The target is a bacterial four helix bundle protein.

Target sequence: MSNDQWSAEQNVILAKSYAFAVRMLKLHKHLRMAQQEHIVSKQVVRSGTSFGANVEEAIGAISKADFSAKMSIAYKEARETSYWLRLLHDAEYLEARMFESLHNDCQELCRILFAILRGNGRA

Starting binder sequence: DDDFFNDNPEDNYLVAKIFFFLARKSSKMKKEYGVTFDDLIDALDDKKLKKKYKNKFKKFLKKNGFSDKEIERFFRTLKKFGLFDDD

Predicted starting complex, target first:
């Protein structure tokens, strides 16, 4: 099946997911090494690196329902990542400049995923 | 010298690609080698778990079409990120 009509959006979300996953791995290092934070750092890296896998699986979905299910999981995990970033910042493990940079990326992903789900979820 | 934001796009792409692949294939990897994506996450900052699991991740990646060079580059890039460090 061709994904051409929304391939440009799929390419954008997938590329942004790749870049964000790397930023989460580097955040994990920062929290562990600079802040001595070892608990939330595992949660944020897990959710922040795994939602893109669900985006990638959705691109290869075998049905509209499969696509929606995969994107819904990706959206949930991106929102979870937003929560962890906010918690880390509120608990003073993540300074304002780093938080804003990472959280803005995360919110952009959440917005794109929501738009994709809204456009497809009428089924 | 800001390693946090110092990007090599090719290395970054490979790391993300392999992480997404391992996350997608976690059930298959568990059945075939007894390791999961969560095990990878746990091993990122734990030398004992890294030693226990690294070879299993390598074998799974090789079986699934990643070259020795790609696998070596993946782990070398993680080490550059301060993950999967040498003992």
């Amino acid at each position: 099946m061709s994904n051409d009509q929304w391939s440009a959006e799929q390419n954008v979300i997938l590329a942004k997911s790749y870049a964000f996953a790397v930023r989460m791995l580097k955040l994990h290092k920062h929290l562990r090494m600079a802040q001595q934070e070892h608990i939330v750092s595992k949660q944020v890296v897990r959710s922040g690196t795994s939602f893109g896998a669900n985006v990638e699986e959705a691109i290869g979905a075998i049905s509209k329902a499969d696509f929606s299910a995969k994107m819904s999981i990706a959206y949930k995990e991106a929102r979870e990542t937003s929560y962890w970033l906010r918690l880390l910042h509120d608990a003073e493990y993540l300074e304002a400049r780093m938080f804003e940079s990472l959280h803005n990326d995360c919110q952009e992903l959440c917005r794109i995923l929501f738009a994709i789900l809204r456009g497809n979820g009428r089924a | 010298d800001d390693d946090f934001f110092n990007d090599n796009p090719e290395d970054n792409y490979l790391v993300a690609k392999i992480f997404f692949f391992l996350a997608r294939k976690s059930s298959k990897m568990k059945k075939e080698y007894g390791v999961t994506f969560d095990d990878l996450i746990d091993a990122l900052d734990d030398k004992k778990l890294k030693k226990k699991y690294k070879n299993k991740f390598k074998k799974f990646l090789k079986k699934n079409g990643f070259s020795d060079k790609e696998i070596e580059r993946f782990f070398r890039t993680l080490k550059k990120f301060g993950l999967f460090d040498d003992d």

All structures here are predicted, and every statement about binding is computed from them rather than measured.

## Variant 1: positions 5 and 87

Changing binder phenylalanine 5 to glutamate and aspartate 87 to asparagine is predicted to strengthen binding. Both lie in loops. Phe5 rests against target Arg23, whereas Glu5 has no stable partner, nor does either residue at position 87, so the contacts do not explain the gain. This variant becomes the template, the best design so far, on which new changes are made and judged.

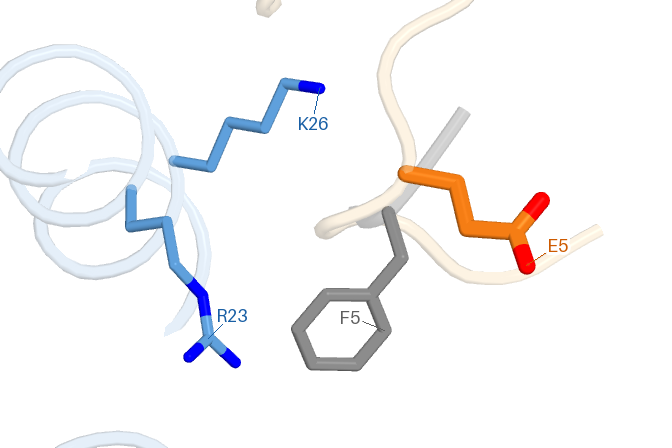
Phenylalanine 5 to glutamate beside target Arg23 and Lys26, with the old side chain gray, the new one orange and target residues blue. Only one of the repeated predictions is pictured each time, with dashes for its possible hydrogen bonds; a bond that most other predictions lack is treated as absent in the text.

## Variant 2: positions 16 and 45

With alanine 16 to valine and aspartate 45 to arginine, predicted binding is much weaker. In the template, Ala16 of helix 1 lies against target Tyr18, and Asp45 of helix 2 against target His28 and Arg32. The variant cannot be placed reliably on the target. Valine may crowd the tyrosine, or the new arginine may repel Arg32. Neither change is kept.

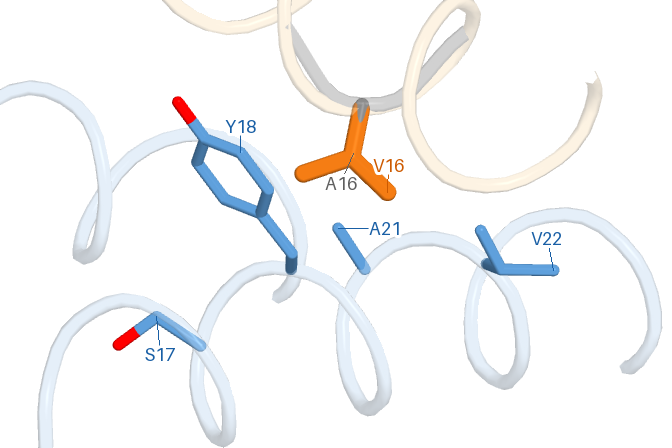
Alanine 16 to valine, overlaid on the template's pose, with target Ser17, Tyr18, Ala21 and Val22.

## Variant 3: positions 45, 70 and 83

The combination of aspartate 45 to serine, glutamate 70 to aspartate and leucine 83 to phenylalanine is predicted to be neutral. Ser45 hydrogen bonds to target His28 but gives up the contact with Arg32. In the binder's last loop, Phe83 keeps leucine's contact with target Leu25 and also reaches His28 and Lys29. Position 70, in helix 4, stays off the interface. The added contacts bring no net benefit, and the template stands.

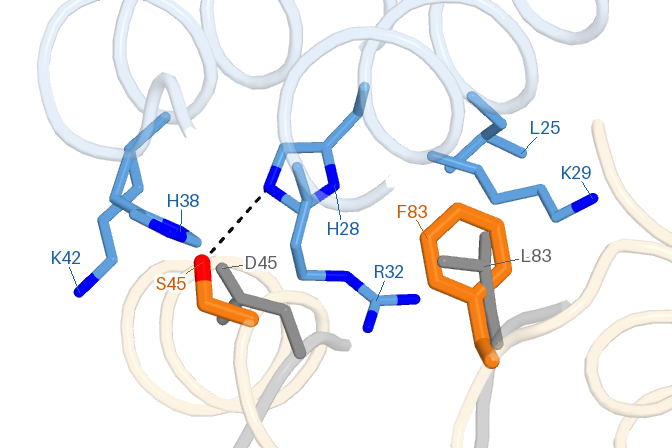
Leucine 83 to phenylalanine and aspartate 45 to serine, with target Leu25, His28, Lys29 and Arg32.

## Variant 4: positions 13, 23 and 27

Tyrosine 13 to lysine, alanine 23 to histidine and serine 27 to lysine, all in helix 1, leave predicted binding about the same. Ala23 only grazes target Ala53, while the larger His23 sits against both Ser50 and Ala53. Possibly offsetting this, Lys13 retains little of tyrosine's contact with target Tyr18, and binder Arg24 leaves Ala53. Position 27 has no partner in either form. The changes are not adopted.

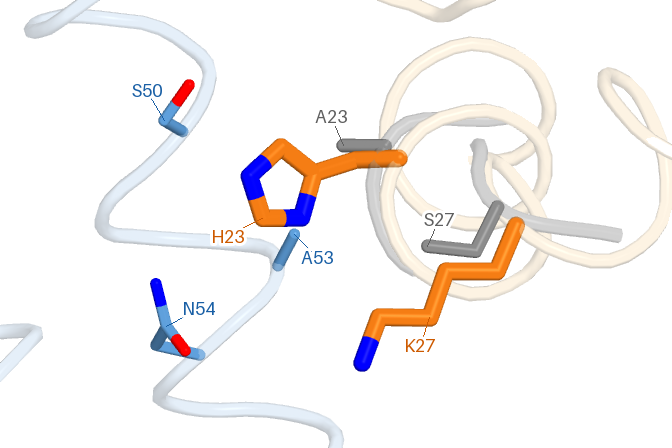
Alanine 23 to histidine and serine 27 to lysine, with target Ser50, Ala53 and Asn54.

## Variant 5: positions 13, 23 and 45

When tyrosine 13 to lysine and alanine 23 to histidine accompany aspartate 45 to serine, the predicted effect is positive. Lys13 now lies against target Tyr18, and His23 hydrogen bonds to target Ser50 while covering Ala53, which binder Arg24 again leaves. Ser45 hydrogen bonds to target His28 and has a backbone hydrogen bond with Arg32, and binder Leu83 gains contact with target Lys29. The new polar pairings plausibly help, although no change is isolated. All three enter the template.

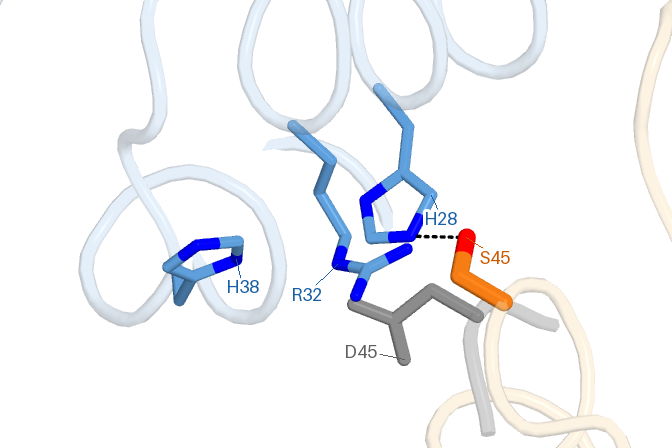
Aspartate 45 to serine, with target His28, Arg32 and His38.

## Variant 6: position 66

Phenylalanine 66 to tyrosine is predicted to be beneficial. This loop residue has no lasting contact with the target before or after, so the interface offers no explanation. The added hydroxyl may act through the binder's own fold. Tyr66 is carried forward.

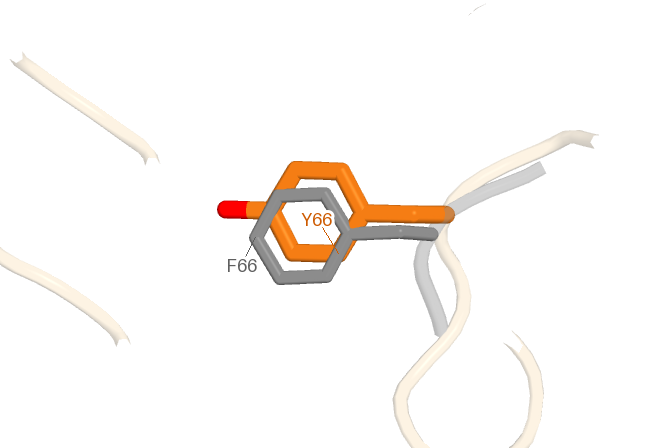
Phenylalanine 66 to tyrosine, with no target residue near enough to draw.

## Variant 7: position 83

Leucine 83 to isoleucine is predicted to destabilize the complex greatly. Leu83 fits against target Leu25 and Lys29, but Ile83 merely brushes Leu25. Binder Leu44 also loses target His28, and binder Phe81 loses target Val22, although binder Lys80 gains a backbone hydrogen bond to Lys29. The isomers are equal in size and both hydrophobic, so shape is the likely cause: branching next to the backbone may unsettle the neighbouring packing. The template keeps leucine.

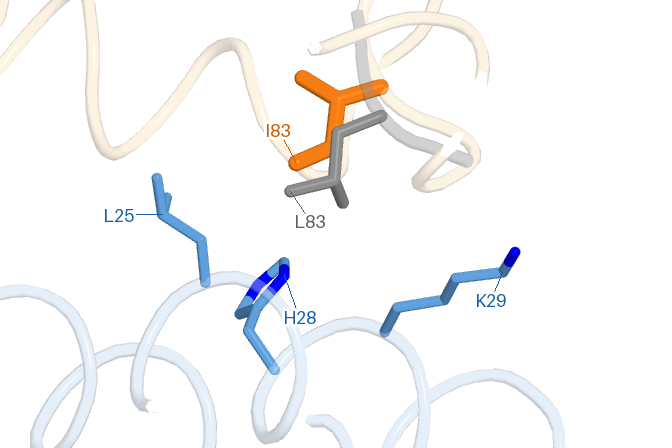
Leucine 83 to isoleucine, with target Leu25, His28 and Lys29.

## Variant 8: positions 75 and 83

Pairing phenylalanine 75 to tyrosine with leucine 83 to phenylalanine has a strongly negative predicted effect. Position 75, in helix 4, does not engage the target. Phe83 adds target His28 to leucine's contacts, but binder Leu44 loses target Val45 and binder Phe81 loses target Leu25. The ring may displace its neighbours in this template, though it is tolerated in variant 3. Both changes are dropped.

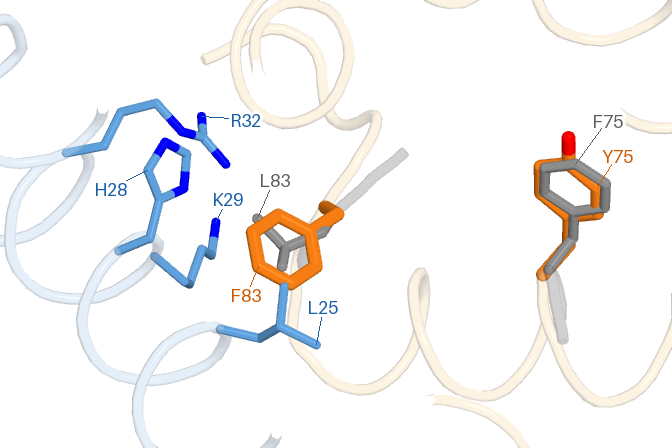
Leucine 83 to phenylalanine and phenylalanine 75 to tyrosine, with target Leu25, His28, Lys29 and Arg32.

## Variant 9: positions 81 and 83

Phenylalanine 81 to asparagine, together with leucine 83 to phenylalanine, is predicted to weaken binding sharply. In the template, Phe81 of helix 4 covers target Val22, Leu25 and Lys26, a largely nonpolar surface that a small amide would probably suit poorly. No reliable binding arrangement emerges, and the two effects cannot be separated. The template is unchanged.

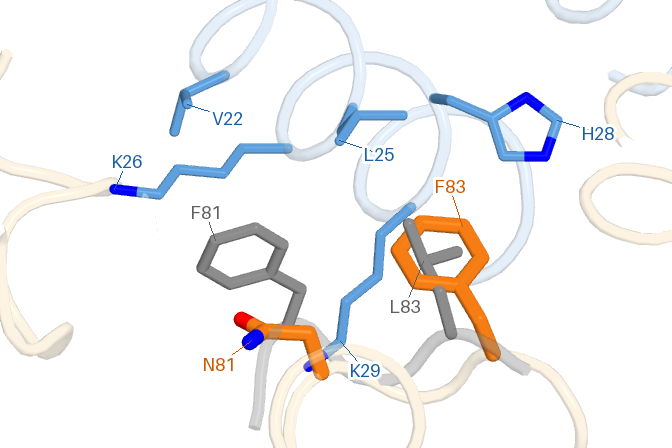
Leucine 83 to phenylalanine and phenylalanine 81 to asparagine, with target Val22, Leu25, Lys26 and Lys29.

## Variant 10: positions 7, 81 and 83

Combining aspartate 7 to leucine with phenylalanine 81 to asparagine and leucine 83 to phenylalanine is predicted to be highly deleterious. Asp7, in the binder's first loop, forms a salt bridge with target Lys26 that leucine cannot make. The binder's placement is again uncertain, and since the other two changes suffice for a large loss, the cost of Leu7 is unknown. None is retained.

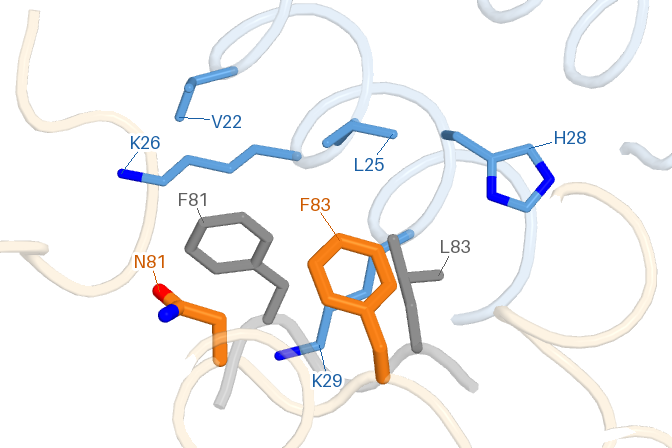
Leucine 83 to phenylalanine and phenylalanine 81 to asparagine in this variant, near target Val22, Leu25, Lys26 and Lys29.

## Variant 11: positions 7, 18 and 83

After aspartate 7 to leucine, isoleucine 18 to alanine and leucine 83 to phenylalanine, predicted binding is far weaker. The salt bridge to target Lys26 gives way to a glancing contact, Phe83 trades target Lys29 for His28, and binder Leu44 parts from target His28 and Val45. Position 18, in helix 1, has no target partner, but shortening it might loosen the fold. Any of these could contribute, and the variant is set aside.

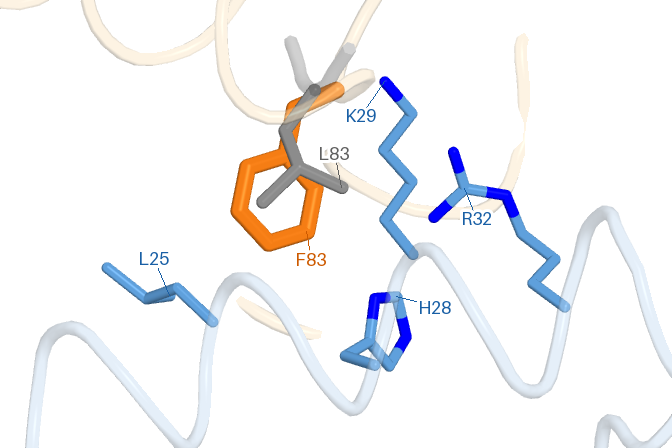
Leucine 83 to phenylalanine, with target Leu25, His28, Lys29 and Arg32.

## Variant 12: positions 19, 37 and 85

Phenylalanine 19 to tryptophan, phenylalanine 37 to leucine and aspartate 85 to glutamine are together predicted to stabilize the complex. In helix 1, Trp19 preserves the packing against target Leu25 and Thr49 and adds a hydrogen bond to Thr49. An indole, with its broad ring and NH donor, suits such a mixed surface and may account for the gain, though it is not tested alone. Leu37 in helix 2 gives up faint contacts with target Arg46, Thr49 and Ser50, binder Leu44 loses target Val45, and loop position 85 remains unengaged. This variant becomes the template.

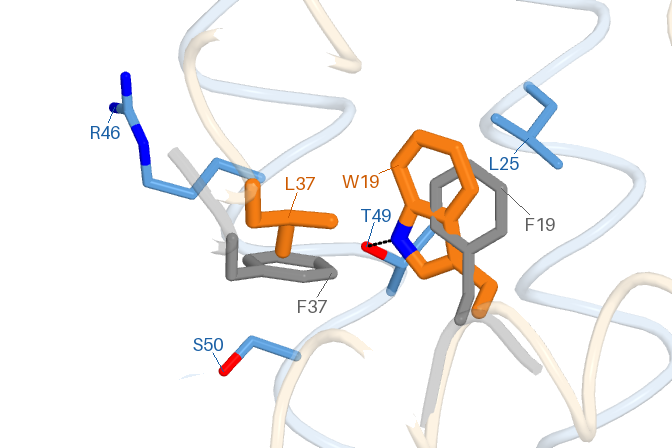
Phenylalanine 19 to tryptophan and phenylalanine 37 to leucine, with target Leu25, Arg46, Thr49 and Ser50.

## Variant 13: positions 6 and 83

For asparagine 6 to proline with leucine 83 to phenylalanine, the predicted effect is strongly negative. Loop position 6 still skims target Lys26, position 83 still meets target Leu25 and Lys29, and binder Phe4 even gains target Leu102. The contacts leave the loss unexplained, and the template stays.

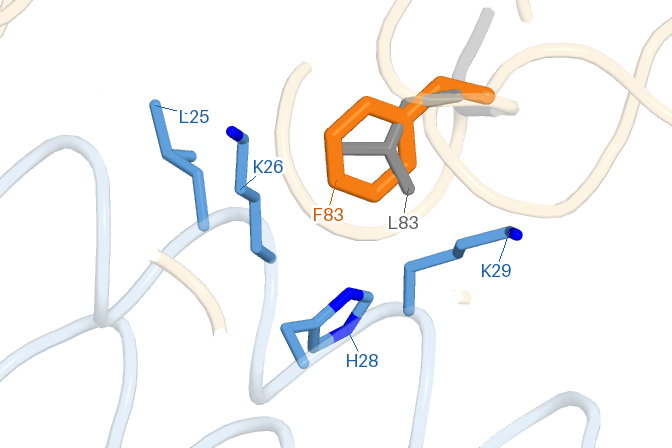
Leucine 83 to phenylalanine, with target Leu25, Lys26, His28 and Lys29.

## Variant 14: positions 26, 37 and 83

Serine 26 to aspartate, leucine 37 to phenylalanine and leucine 83 to phenylalanine are predicted to weaken binding greatly. Position 26, in helix 1, remains off the interface, the restored Phe37 grazes target Thr49, and Phe83 has the same partners as leucine. No contact accounts for the result, although Phe83 is a recurring feature of large losses. The changes are discarded.

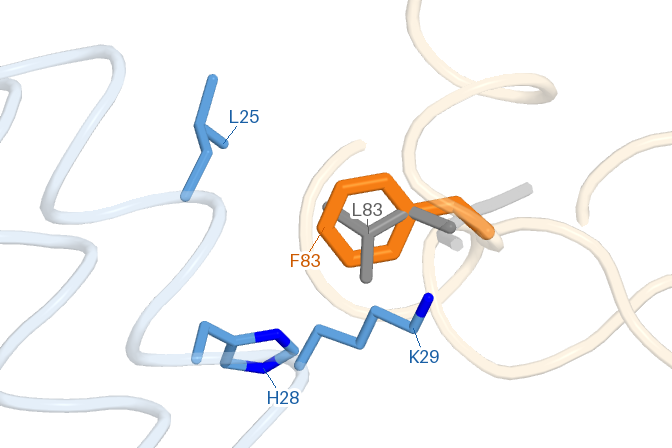
Leucine 83 to phenylalanine, with target Leu25, His28 and Lys29.

## Variant 15: positions 37 and 75

Leucine 37 to phenylalanine with phenylalanine 75 to tyrosine is predicted to be neutral. Phe37 lightly touches target Thr49 and Ser50, while Tyr75 has no partner. Binder Leu78 replaces Phe81 against target Leu25, and binder Ile41 loses target Val45. Tolerance of this pair points indirectly to Phe83 as the liability in variant 8, and suggests that Leu37 contributes little in variant 12. The template is retained.

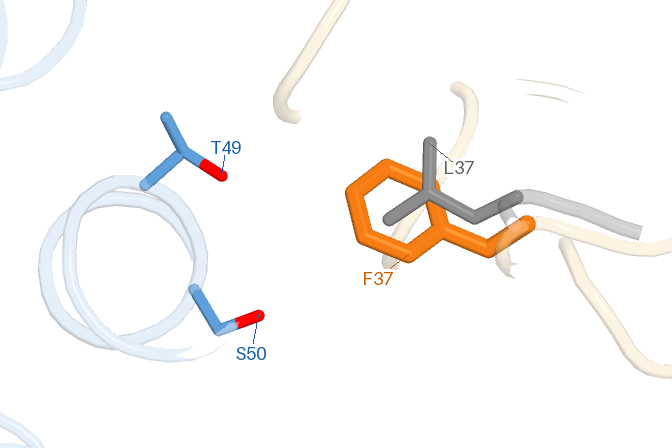
Leucine 37 to phenylalanine, with target Thr49 and Ser50.

## Variant 16: position 30

Lysine 30 to glutamate leaves predicted binding essentially unchanged. Neither side chain at this helix 1 position holds a contact with the target, which probably explains why reversing the charge matters so little. Lys30 remains in the template.

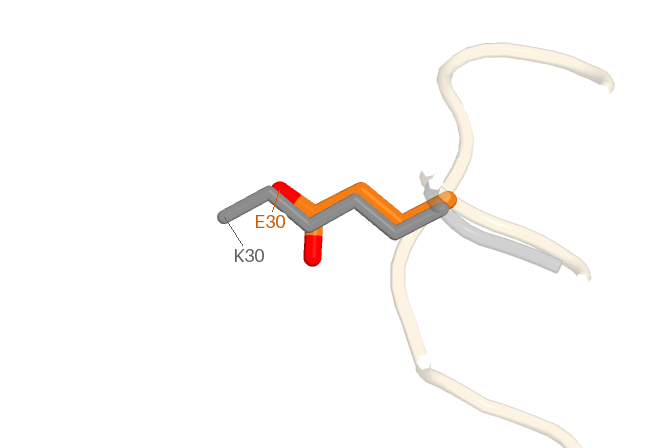
Lysine 30 to glutamate, with no target residue near enough to draw.

## Variant 17: positions 1, 6 and 75

Aspartate 1 to serine, asparagine 6 to proline and phenylalanine 75 to tyrosine have a neutral predicted effect. At the binder's N-terminus, Ser1 keeps a backbone hydrogen bond to target Ser101 but loses Arg23 and Met98. Pro6 only brushes target Lys26, as asparagine does, and Tyr75 stays unengaged. Binder His23 loses its hydrogen bond to target Ser50. Perhaps in compensation, binder Phe4 reaches target Arg23, and binder Lys17 gains a hydrogen bond to target Tyr18 and a salt bridge to Glu56. That Pro6 is tolerated here casts suspicion on Phe83 in variant 13. These changes are not carried forward.

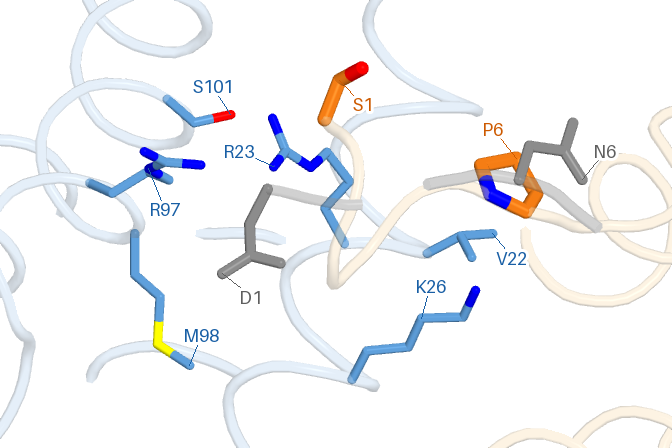
Aspartate 1 to serine and asparagine 6 to proline, with target Arg23, Lys26, Met98 and Ser101.

## The design and its interface

Variant 12 is the best design overall, with much stronger predicted binding than the starting binder.

Final binder sequence: DDDFENDNPEDNKLVAKIWFFLHRKSSKMKKEYGVTLDDLIDALSDKKLKKKYKNKFKKFLKKNGYSDKEIERFFRTLKKFGLFQDN

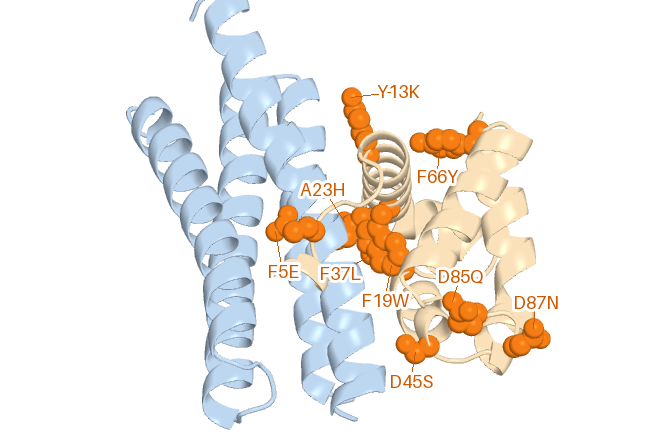
The final complex, with the target pale blue, the binder pale orange and side chains that differ from the start as orange spheres.

The predictions favor a binder whose helix 1 presents large rings to the target's helices. Binder Phe20 spans target Ser17, Tyr18 and Ala21 and the face from Thr49 to Glu56. Beside it, rings that also hydrogen bond appear well suited: Trp19 at target Thr49 and His23 at target Ser50, each adopted alongside other changes. Charged binder residues flank this core, with Arg24 paired to target Glu56, Asp38 to target Arg46 and Asp42 to target Lys42.

The favored design also has hydrophobic side chains at binder Phe4, against target Leu27 and Met98; at Ile41 and Leu44, against target Val45 and His28; and at Phe81 and Leu83, around target Leu25. Away from the interface, tyrosine is preferred to phenylalanine at binder position 66.

At binder position 83, the predictions favor leucine: isoleucine alone is highly deleterious, and phenylalanine appears in one neutral variant and otherwise only with large losses. With less certainty, because these changes occur only in combination, they also argue against valine at 16, arginine at 45, a small polar residue at 81 and removal of the Asp7 charge.